The target is a YD repeat-containing protein from Actinomycetes, possibly a single domain of it.

Target sequence: MEYRWRYQDEQGREVDTSGSDTFADQVDAEDWLSAHWPELRAAGVASVTLLHNESEVYGPMSLSPAD

Starting nanobody, numbered sequentially along its chain: EVQLVESGGGLVQPGGSLRLSCAASGFSINSNYSIHWVRRAPGKGEELVARIFASVGSTYYADSVKGRFTISADISKNTAYLQMNSLRVEDTAVYYCARGFLFAGIGGNLGGLDHWGQGTLVTVSS

In silico complex, binder last:
Amino acid sequence: MEYRWRYQDEQGREVDTSGSDTFADQVDAEDWLSAHWPELRAAGVASVTLLHNESEVYGPMSLSPAD
Amino acid sequence: EVQLVESGGGLVQPGGSLRLSCAASGFSINSNYSIHWVRRAPGKGEELVARIFASVGSTYYADSVKGRFTISADISKNTAYLQMNSLRVEDTAVYYCARGFLFAGIGGNLGGLDHWGQGTLVTVSS
């Protein structure tokens, strides 16, 4: 069991993006998010929560840059 | 206007210590932006040294500095710090503070860093 992101839309509903990766460590999950957040936003993801073995590490964290 | 201002560089002998400061303005470091220290040695490319994402408590260090350098943040002063201990001649570089959205700086790709300070020179020499 590893790290993964929980995705939520603007209403707080969980979004299943299919093919969501799991990661062996926290740094890999964080680096992945920085590369892919625009695609997640295009798919309707507004915020993300980092999970480790299904326990929340932190979040929800907004994918909206400061205006 | 987003600004980052580095300070604390100087001349130090091998084995010595320095603390660099990065004073941020125009945005909060307690946000979904991360603060990075990047260094550039003479005749060499840029190297990500450390990253802090203060709002979630995440840090990262390059292998070359692990155990010697510590990144931290004082949210009330909107300032990040790099404590550099056990300095070596190869740490000689201009050190820049930079901001990125989320955990920018993937695999040494610094294109995600959108604002940079002016740099502060660290010289490690006997």

Nothing here is measured in the laboratory; all structures and binding effects are computational predictions.

With a budget only for variants that improve binding, does changing the binder's isoleucine 106 to leucine qualify? It doesn't; predicted binding is flat. In the binder's CDR3 loop, Ile106 rests against the target's Asp31, and leucine also reaches Val27 and Glu30 on the same helix. Spreading a greasy side chain over this largely acidic patch apparently adds little. The starting design remains the parent, the best design so far and the one on which the next swap is made.

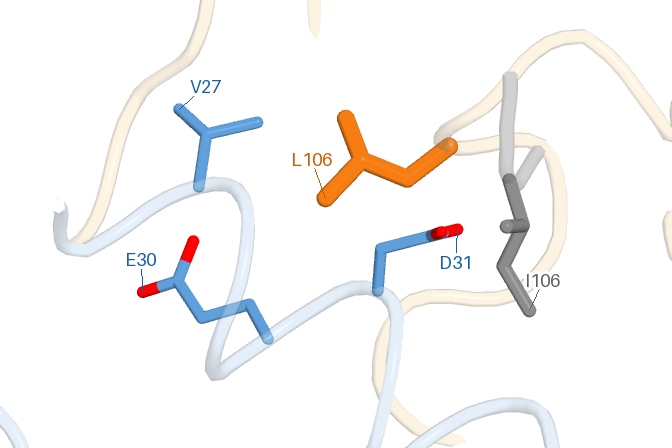
Isoleucine 106 to leucine beside target Val27, Glu30 and Asp31, with the old binder laid onto the new pose, the old side chain gray, the new one orange and target residues blue. Each close-up shows one of several predicted models, with close polar atoms joined by dashes; some don't hold up in repeat predictions, and the text doesn't count them.

Assuming the asparagine 30 to serine variant were built, would it beat the parent at binding the target? Probably not; they are predicted to be even. Neither side chain makes lasting contact with the target from this CDR1 position, so there seems little to gain or lose. Asn30 stays.

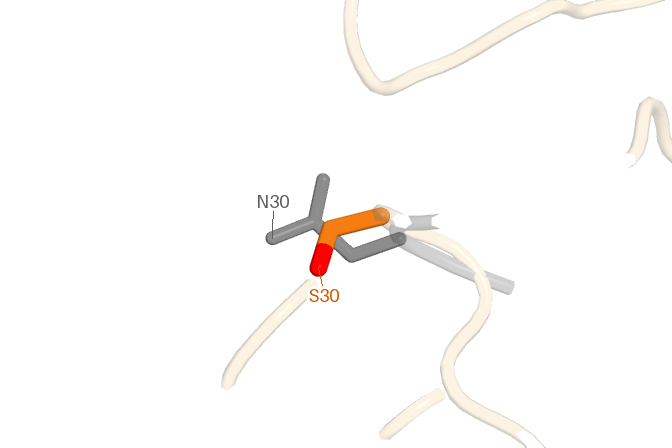
Asparagine 30 to serine, with no target residue near enough to draw.

Is phenylalanine 101 to isoleucine likely to harm binding? No, it is predicted to be neutral. The binder's Phe101, in CDR3, lies against the target's Trp37, Leu63, Ser64 and Pro65. Isoleucine retains only Trp37 and Pro65, while binder Ile106 picks up a contact with target Val27. A smaller hydrophobic group seems adequate here, but the parent keeps its phenylalanine.

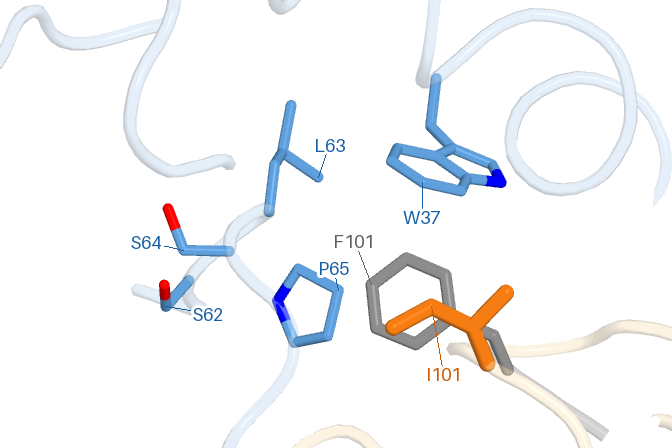
Phenylalanine 101 to isoleucine, with target Trp37 and Ser62 through Pro65.

What is the verdict on phenylalanine 53 to isoleucine? Neutral, by prediction. Phe53 in CDR2 touches the target's Met61, whereas isoleucine finds no stable partner, and binder Leu102 loses its contact with target Leu33. These contacts appear dispensable in this parent, which goes on unchanged.

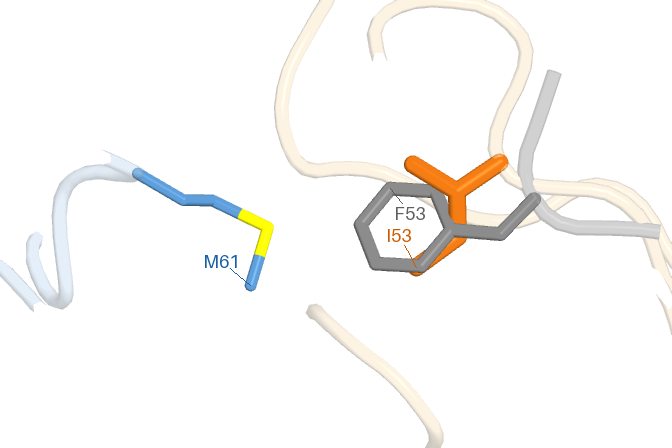
Phenylalanine 53 to isoleucine, with target Met61.

If only better binders are worth making, does tyrosine 33 to leucine qualify? It doesn't; computed binding stays level. The binder's Tyr33, in CDR1, leans on the target's Ala66 and hydrogen-bonds to its backbone. Leucine preserves the nonpolar contact but has no hydroxyl to form the bond. That bond may be worth little because water can replace it. The swap is not kept.

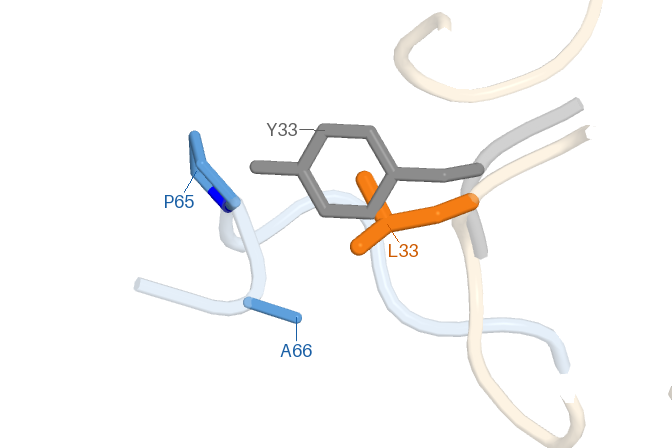
Tyrosine 33 to leucine, with target Pro65 and Ala66.

Would the isoleucine 106 to asparagine variant outdo the parent? Probably not; the modelled binding is about equal. Asparagine turns a simple contact with the target's Asp31 into a hydrogen bond, a natural match for a carboxylate. However, binder Tyr60 loses its contact with target Val27, and the changes may offset each other. The parent stands.

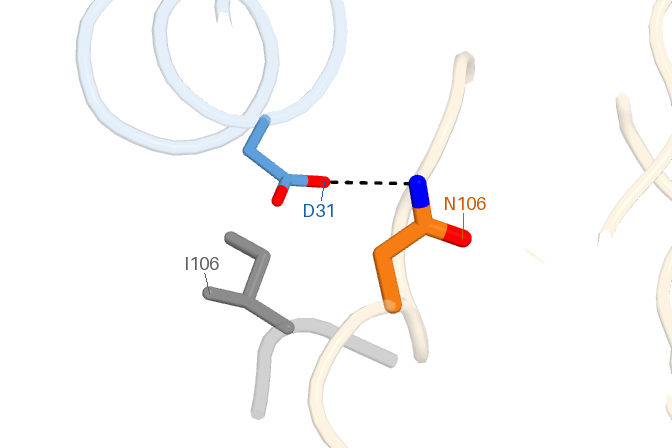
Isoleucine 106 to asparagine beside target Asp31, with the old binder laid onto the new pose.

Is alanine 104 to isoleucine likely to hurt? No, its expected effect is neutral. Ala104 in CDR3 uses its backbone to hydrogen-bond to the target's Ser34, while isoleucine only grazes that residue. The contacts do not explain why losing the bond costs nothing noticeable. Ala104 is retained.

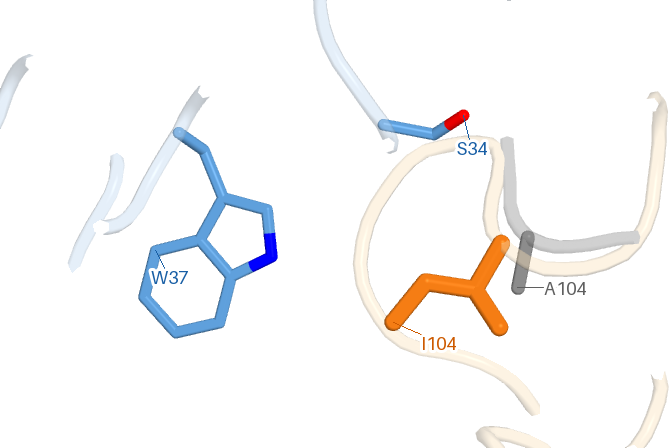
Alanine 104 to isoleucine, with target Ser34 and Trp37.

What is the verdict on serine 28 to threonine? The prediction is neutral. This swap adds a methyl group at a CDR1 position that does not steadily engage the target before or after. The methyl presumably has nothing to act on, and the round leaves the parent as it is.

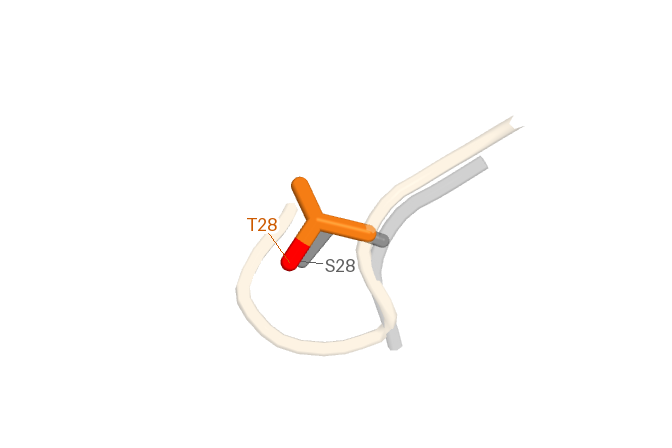
Serine 28 to threonine, with no target residue close enough to show.

Does leucine 102 to glycine earn a place in a budget reserved for improvements? It doesn't; predicted binding goes down. Leu102 in CDR3 nestles among the target's Leu33, Trp37, Met61 and Leu63, a hydrophobic patch where helix meets loop. Glycine removes the side chain, and the variant cannot be placed reliably on the target. This suggests that leucine serves as an anchor, though glycine's flexibility could also unsettle CDR3. The swap is dropped.

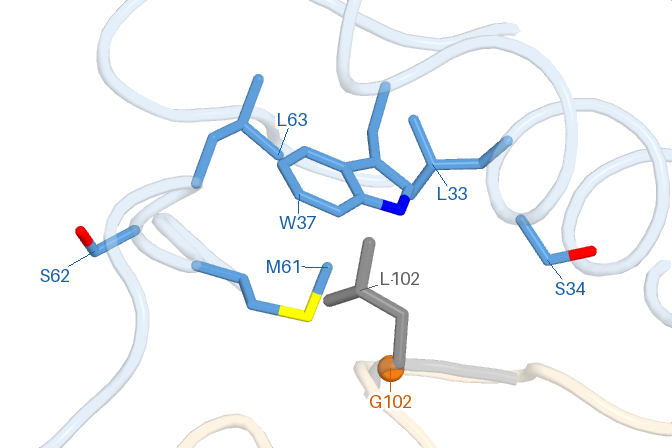
Leucine 102 to glycine, with target residues including Leu33, Trp37, Met61 and Leu63.

If the leucine 102 to tyrosine variant were built, would it beat the parent? Probably not; it is predicted to fall short. Its position on the target is also uncertain, so no new contacts can be trusted. Tyrosine may be too bulky or too polar for the patch that leucine occupies. Taken with glycine, it points to a need for a nonpolar side chain of moderate size, and Leu102 stays.

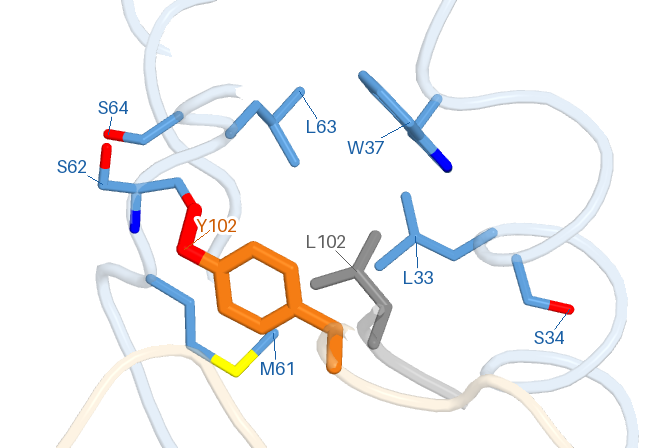
Leucine 102 to tyrosine, with target Leu33, Ser34, Trp37 and Met61 through Ser64.

Is alanine 104 to serine likely to be harmful to binding? No, it is computed to be neutral. The hydrogen bond to the target's Ser34 survives, as is reasonable for a bond made by the binder's backbone. Since isoleucine is tolerated too, side-chain identity seems to matter little here. The parent is unchanged.

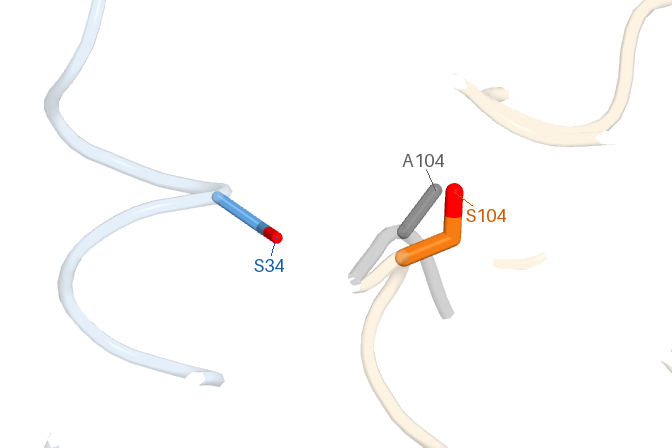
Alanine 104 to serine, with target Ser34.

What is the verdict on phenylalanine 101 to glutamate? Detrimental, according to the prediction. The ring that meets the target's Trp37, Leu63, Ser64 and Pro65 gives way to a negative charge, and no dependable binding arrangement emerges. Because isoleucine is acceptable, the likely requirement is hydrophobic character rather than the ring itself; burying a carboxylate is costly. Phe101 remains.

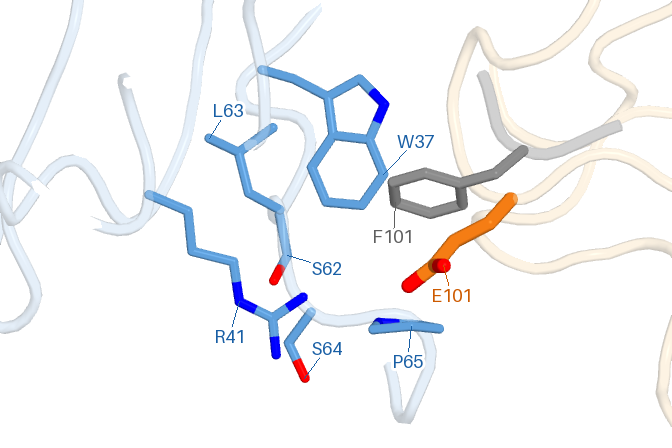
Phenylalanine 101 to glutamate, with target Trp37, Arg41 and Ser62 through Pro65.

With funds only for stronger binders, does alanine 54 to proline qualify? It doesn't; expected binding is flat. Neither residue has a persistent target contact at this CDR2 position. Proline restricts the backbone, but any stiffening brings no evident benefit, and the swap is set aside.

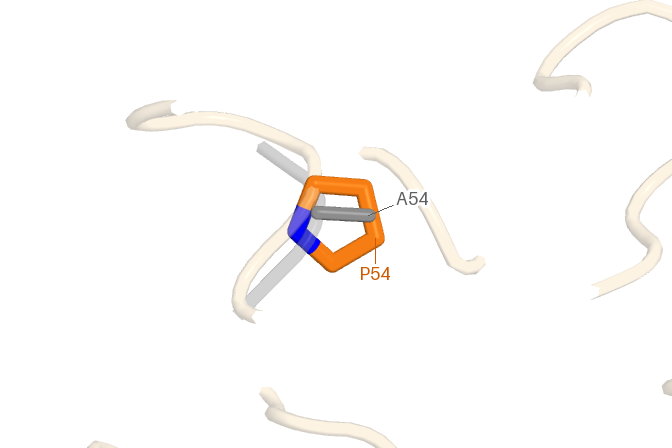
Alanine 54 to proline, with no target residue within drawing range.

Assuming the serine 55 to leucine variant were made, would it surpass the parent? Most likely, yes; predicted binding improves. Ser55 in CDR2 has no regular partner, and leucine just brushes the target's Met61. Elsewhere, the target's Asp67 gains a hydrogen bond from binder Tyr33 and a salt bridge with binder Arg99. With so light a direct contact, the benefit may come partly from a shift in how the binder sits. The Leu55 variant becomes the parent.

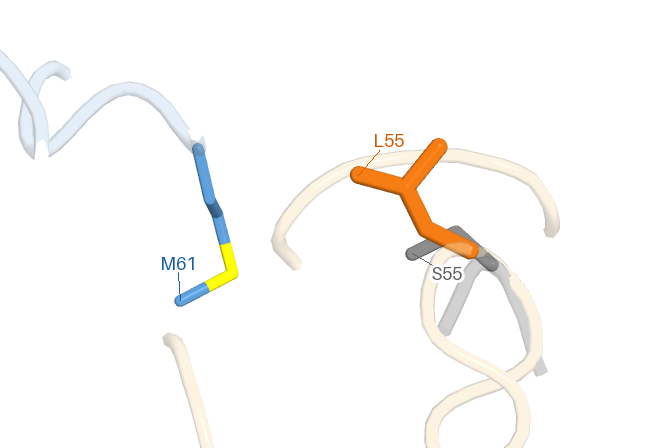
Serine 55 to leucine, with target Met61.

Is glycine 112 to aspartate likely to harm binding? Yes, it is predicted to be harmful. Neither residue holds onto the target from this CDR3 position, yet the salt bridge between binder Arg99 and target Asp67 disappears. The new negative charge might distract the arginine or repel the acidic target, or the loop may need glycine's freedom. The parent keeps Gly112.

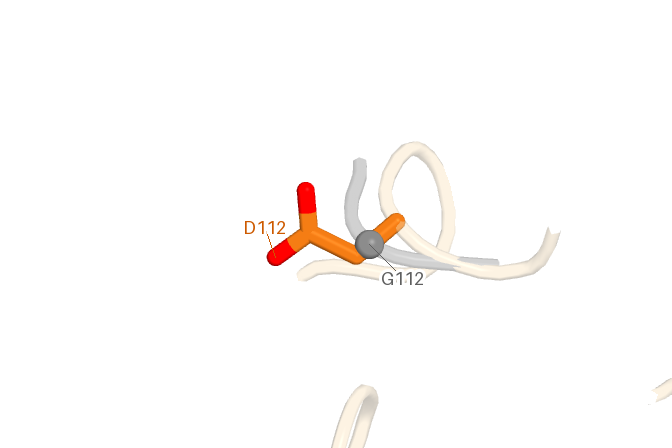
Glycine 112 to aspartate, with no target residue near enough to appear.

What is the verdict on isoleucine 106 to glutamine? Beneficial, by prediction. Where isoleucine merely rests on the target's Asp31, glutamine hydrogen-bonds to both Glu30 and Asp31. It plausibly combines the polarity that leucine lacks with the reach that asparagine lacks, although those swaps are made on an earlier parent.

Binder Phe103 also gains contact with target Leu33. Meanwhile, binder Ser58 loses its hydrogen bond to Glu30, and binder Tyr33 and Arg99 release target Asp67, so those links appear not to be essential. The new parent carries Leu55 and Gln106.

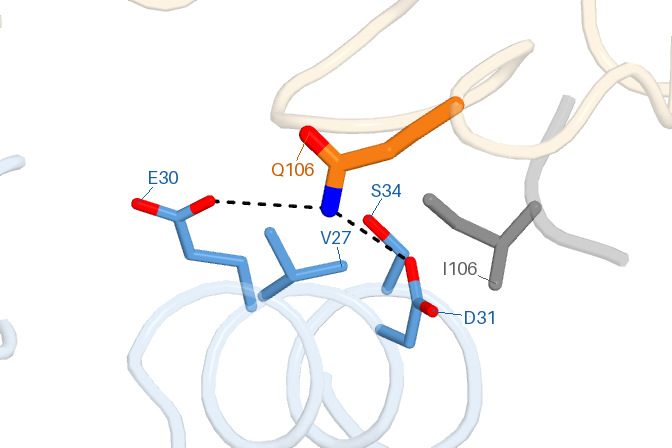
Isoleucine 106 to glutamine, with target Val27, Glu30, Asp31 and Ser34.

Does phenylalanine 103 to glutamine qualify when only gains can be funded? It doesn't; predicted binding falls sharply. Phe103 in CDR3 spans the target's Glu30, Leu33, Tyr58 and Met61, and its backbone hydrogen-bonds to Ser34. Glutamine keeps only the Glu30 contact. Binder Gln106 also loses its bond to Glu30 and settles against Asp31. The broad nonpolar ring probably bridges the target's helix, strand and loop in a way that a flexible amide cannot. Phe103 stays.

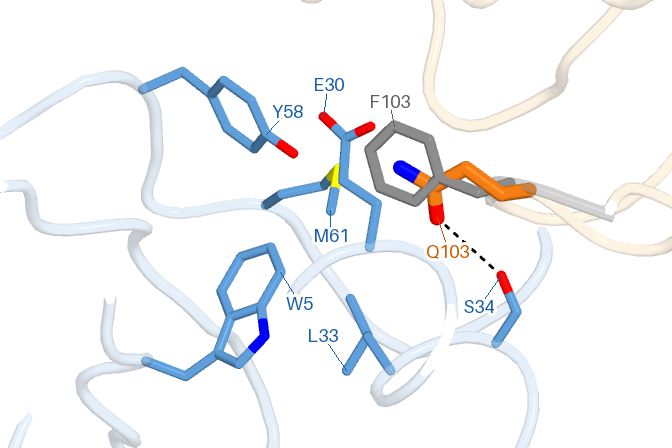
Phenylalanine 103 to glutamine, with target residues including Glu30, Leu33, Ser34, Tyr58 and Met61.

Would the phenylalanine 53 to leucine variant beat the parent? Most likely, yes; computed binding rises. Leucine preserves the contact with the target's Met61, which binder Val56 now touches too. Target Glu30 gains a salt bridge with binder Arg51 and recovers its hydrogen bond with binder Ser58, although binder Phe103 parts from target Tyr58.

A smaller side chain may let CDR2 settle closer. Isoleucine is equally small but loses Met61 and brings no gain, perhaps because it branches nearer the backbone, or because its parent differs. Leu53 is carried forward with Leu55 and Gln106.

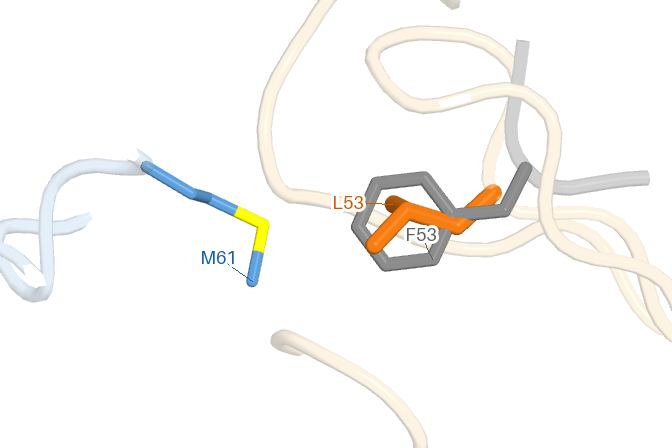
Phenylalanine 53 to leucine, with target Met61.

Is asparagine 32 to methionine likely to be harmful? Yes, and the predicted loss is large. Asn32 in CDR1 touches the target's Met61 and hydrogen-bonds to the backbone of Ser62, Ser64 and Ala66. Methionine lies against Met61 and Ser62 but makes none of those bonds. Binder Leu53 also loses target Met61, and binder Leu102 loses target Leu63. The amide probably holds this target loop in position for its neighbours, and the swap is rejected.

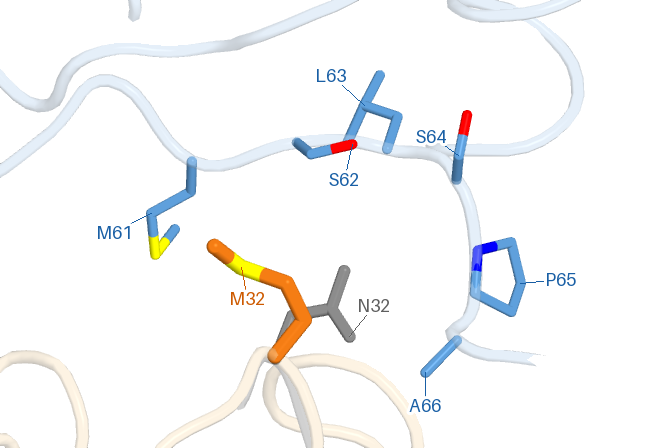
Asparagine 32 to methionine, with target Met61 through Ala66.

The best design overall combines serine 55 to leucine, isoleucine 106 to glutamine and phenylalanine 53 to leucine. It is predicted to bind far better than the starting nanobody, with moderate confidence in the modelled interface.

Final sequence: EVQLVESGGGLVQPGGSLRLSCAASGFSINSNYSIHWVRRAPGKGEELVARILALVGSTYYADSVKGRFTISADISKNTAYLQMNSLRVEDTAVYYCARGFLFAGQGGNLGGLDHWGQGTLVTVSS

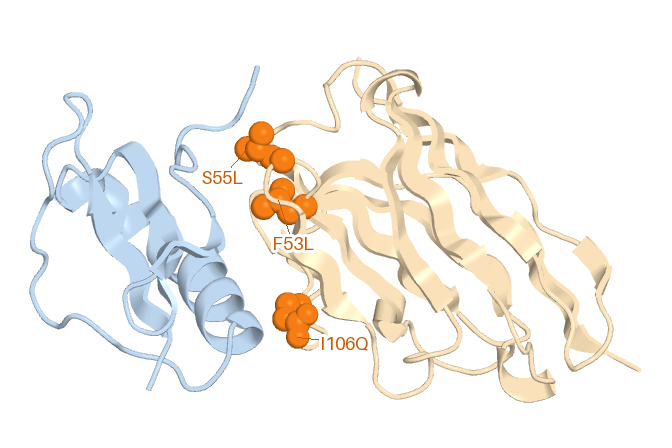
The whole final complex, with the target pale blue, the binder pale orange and the side chains that differ from the start as orange spheres.

Against this target, the predictions favor a hydrophobic centre in the binder's CDR3. Position 101 suits phenylalanine or isoleucine against target Trp37 and Pro65. Position 102 suits leucine among target Leu33, Trp37, Met61 and Leu63, and position 103 suits phenylalanine between target Glu30 and Met61. In CDR2, leucine is favored at 53, where it joins binder Val56 against target Met61. It is also favored at 55, although that residue has no firm contact in the final model.

Around this centre, the predictions favor well-placed polar groups. The binder's Asn32 supplies an amide for the backbone of the target's loop. The acidic helix is met by binder Arg51 and Ser58 at target Glu30, and by binder Gln106, which in the final model bonds to target Asp31. The roles of Arg51, Val56 and Ser58 are inferred from contacts alone, while the swaps tried at binder positions 28, 30, 33, 54 and 104 make little predicted difference.

The changes most strongly disfavored are methionine for the binder's Asn32 and glutamine for its Phe103. The predictions also advise against glycine or tyrosine at binder position 102, glutamate at 101 and aspartate at 112.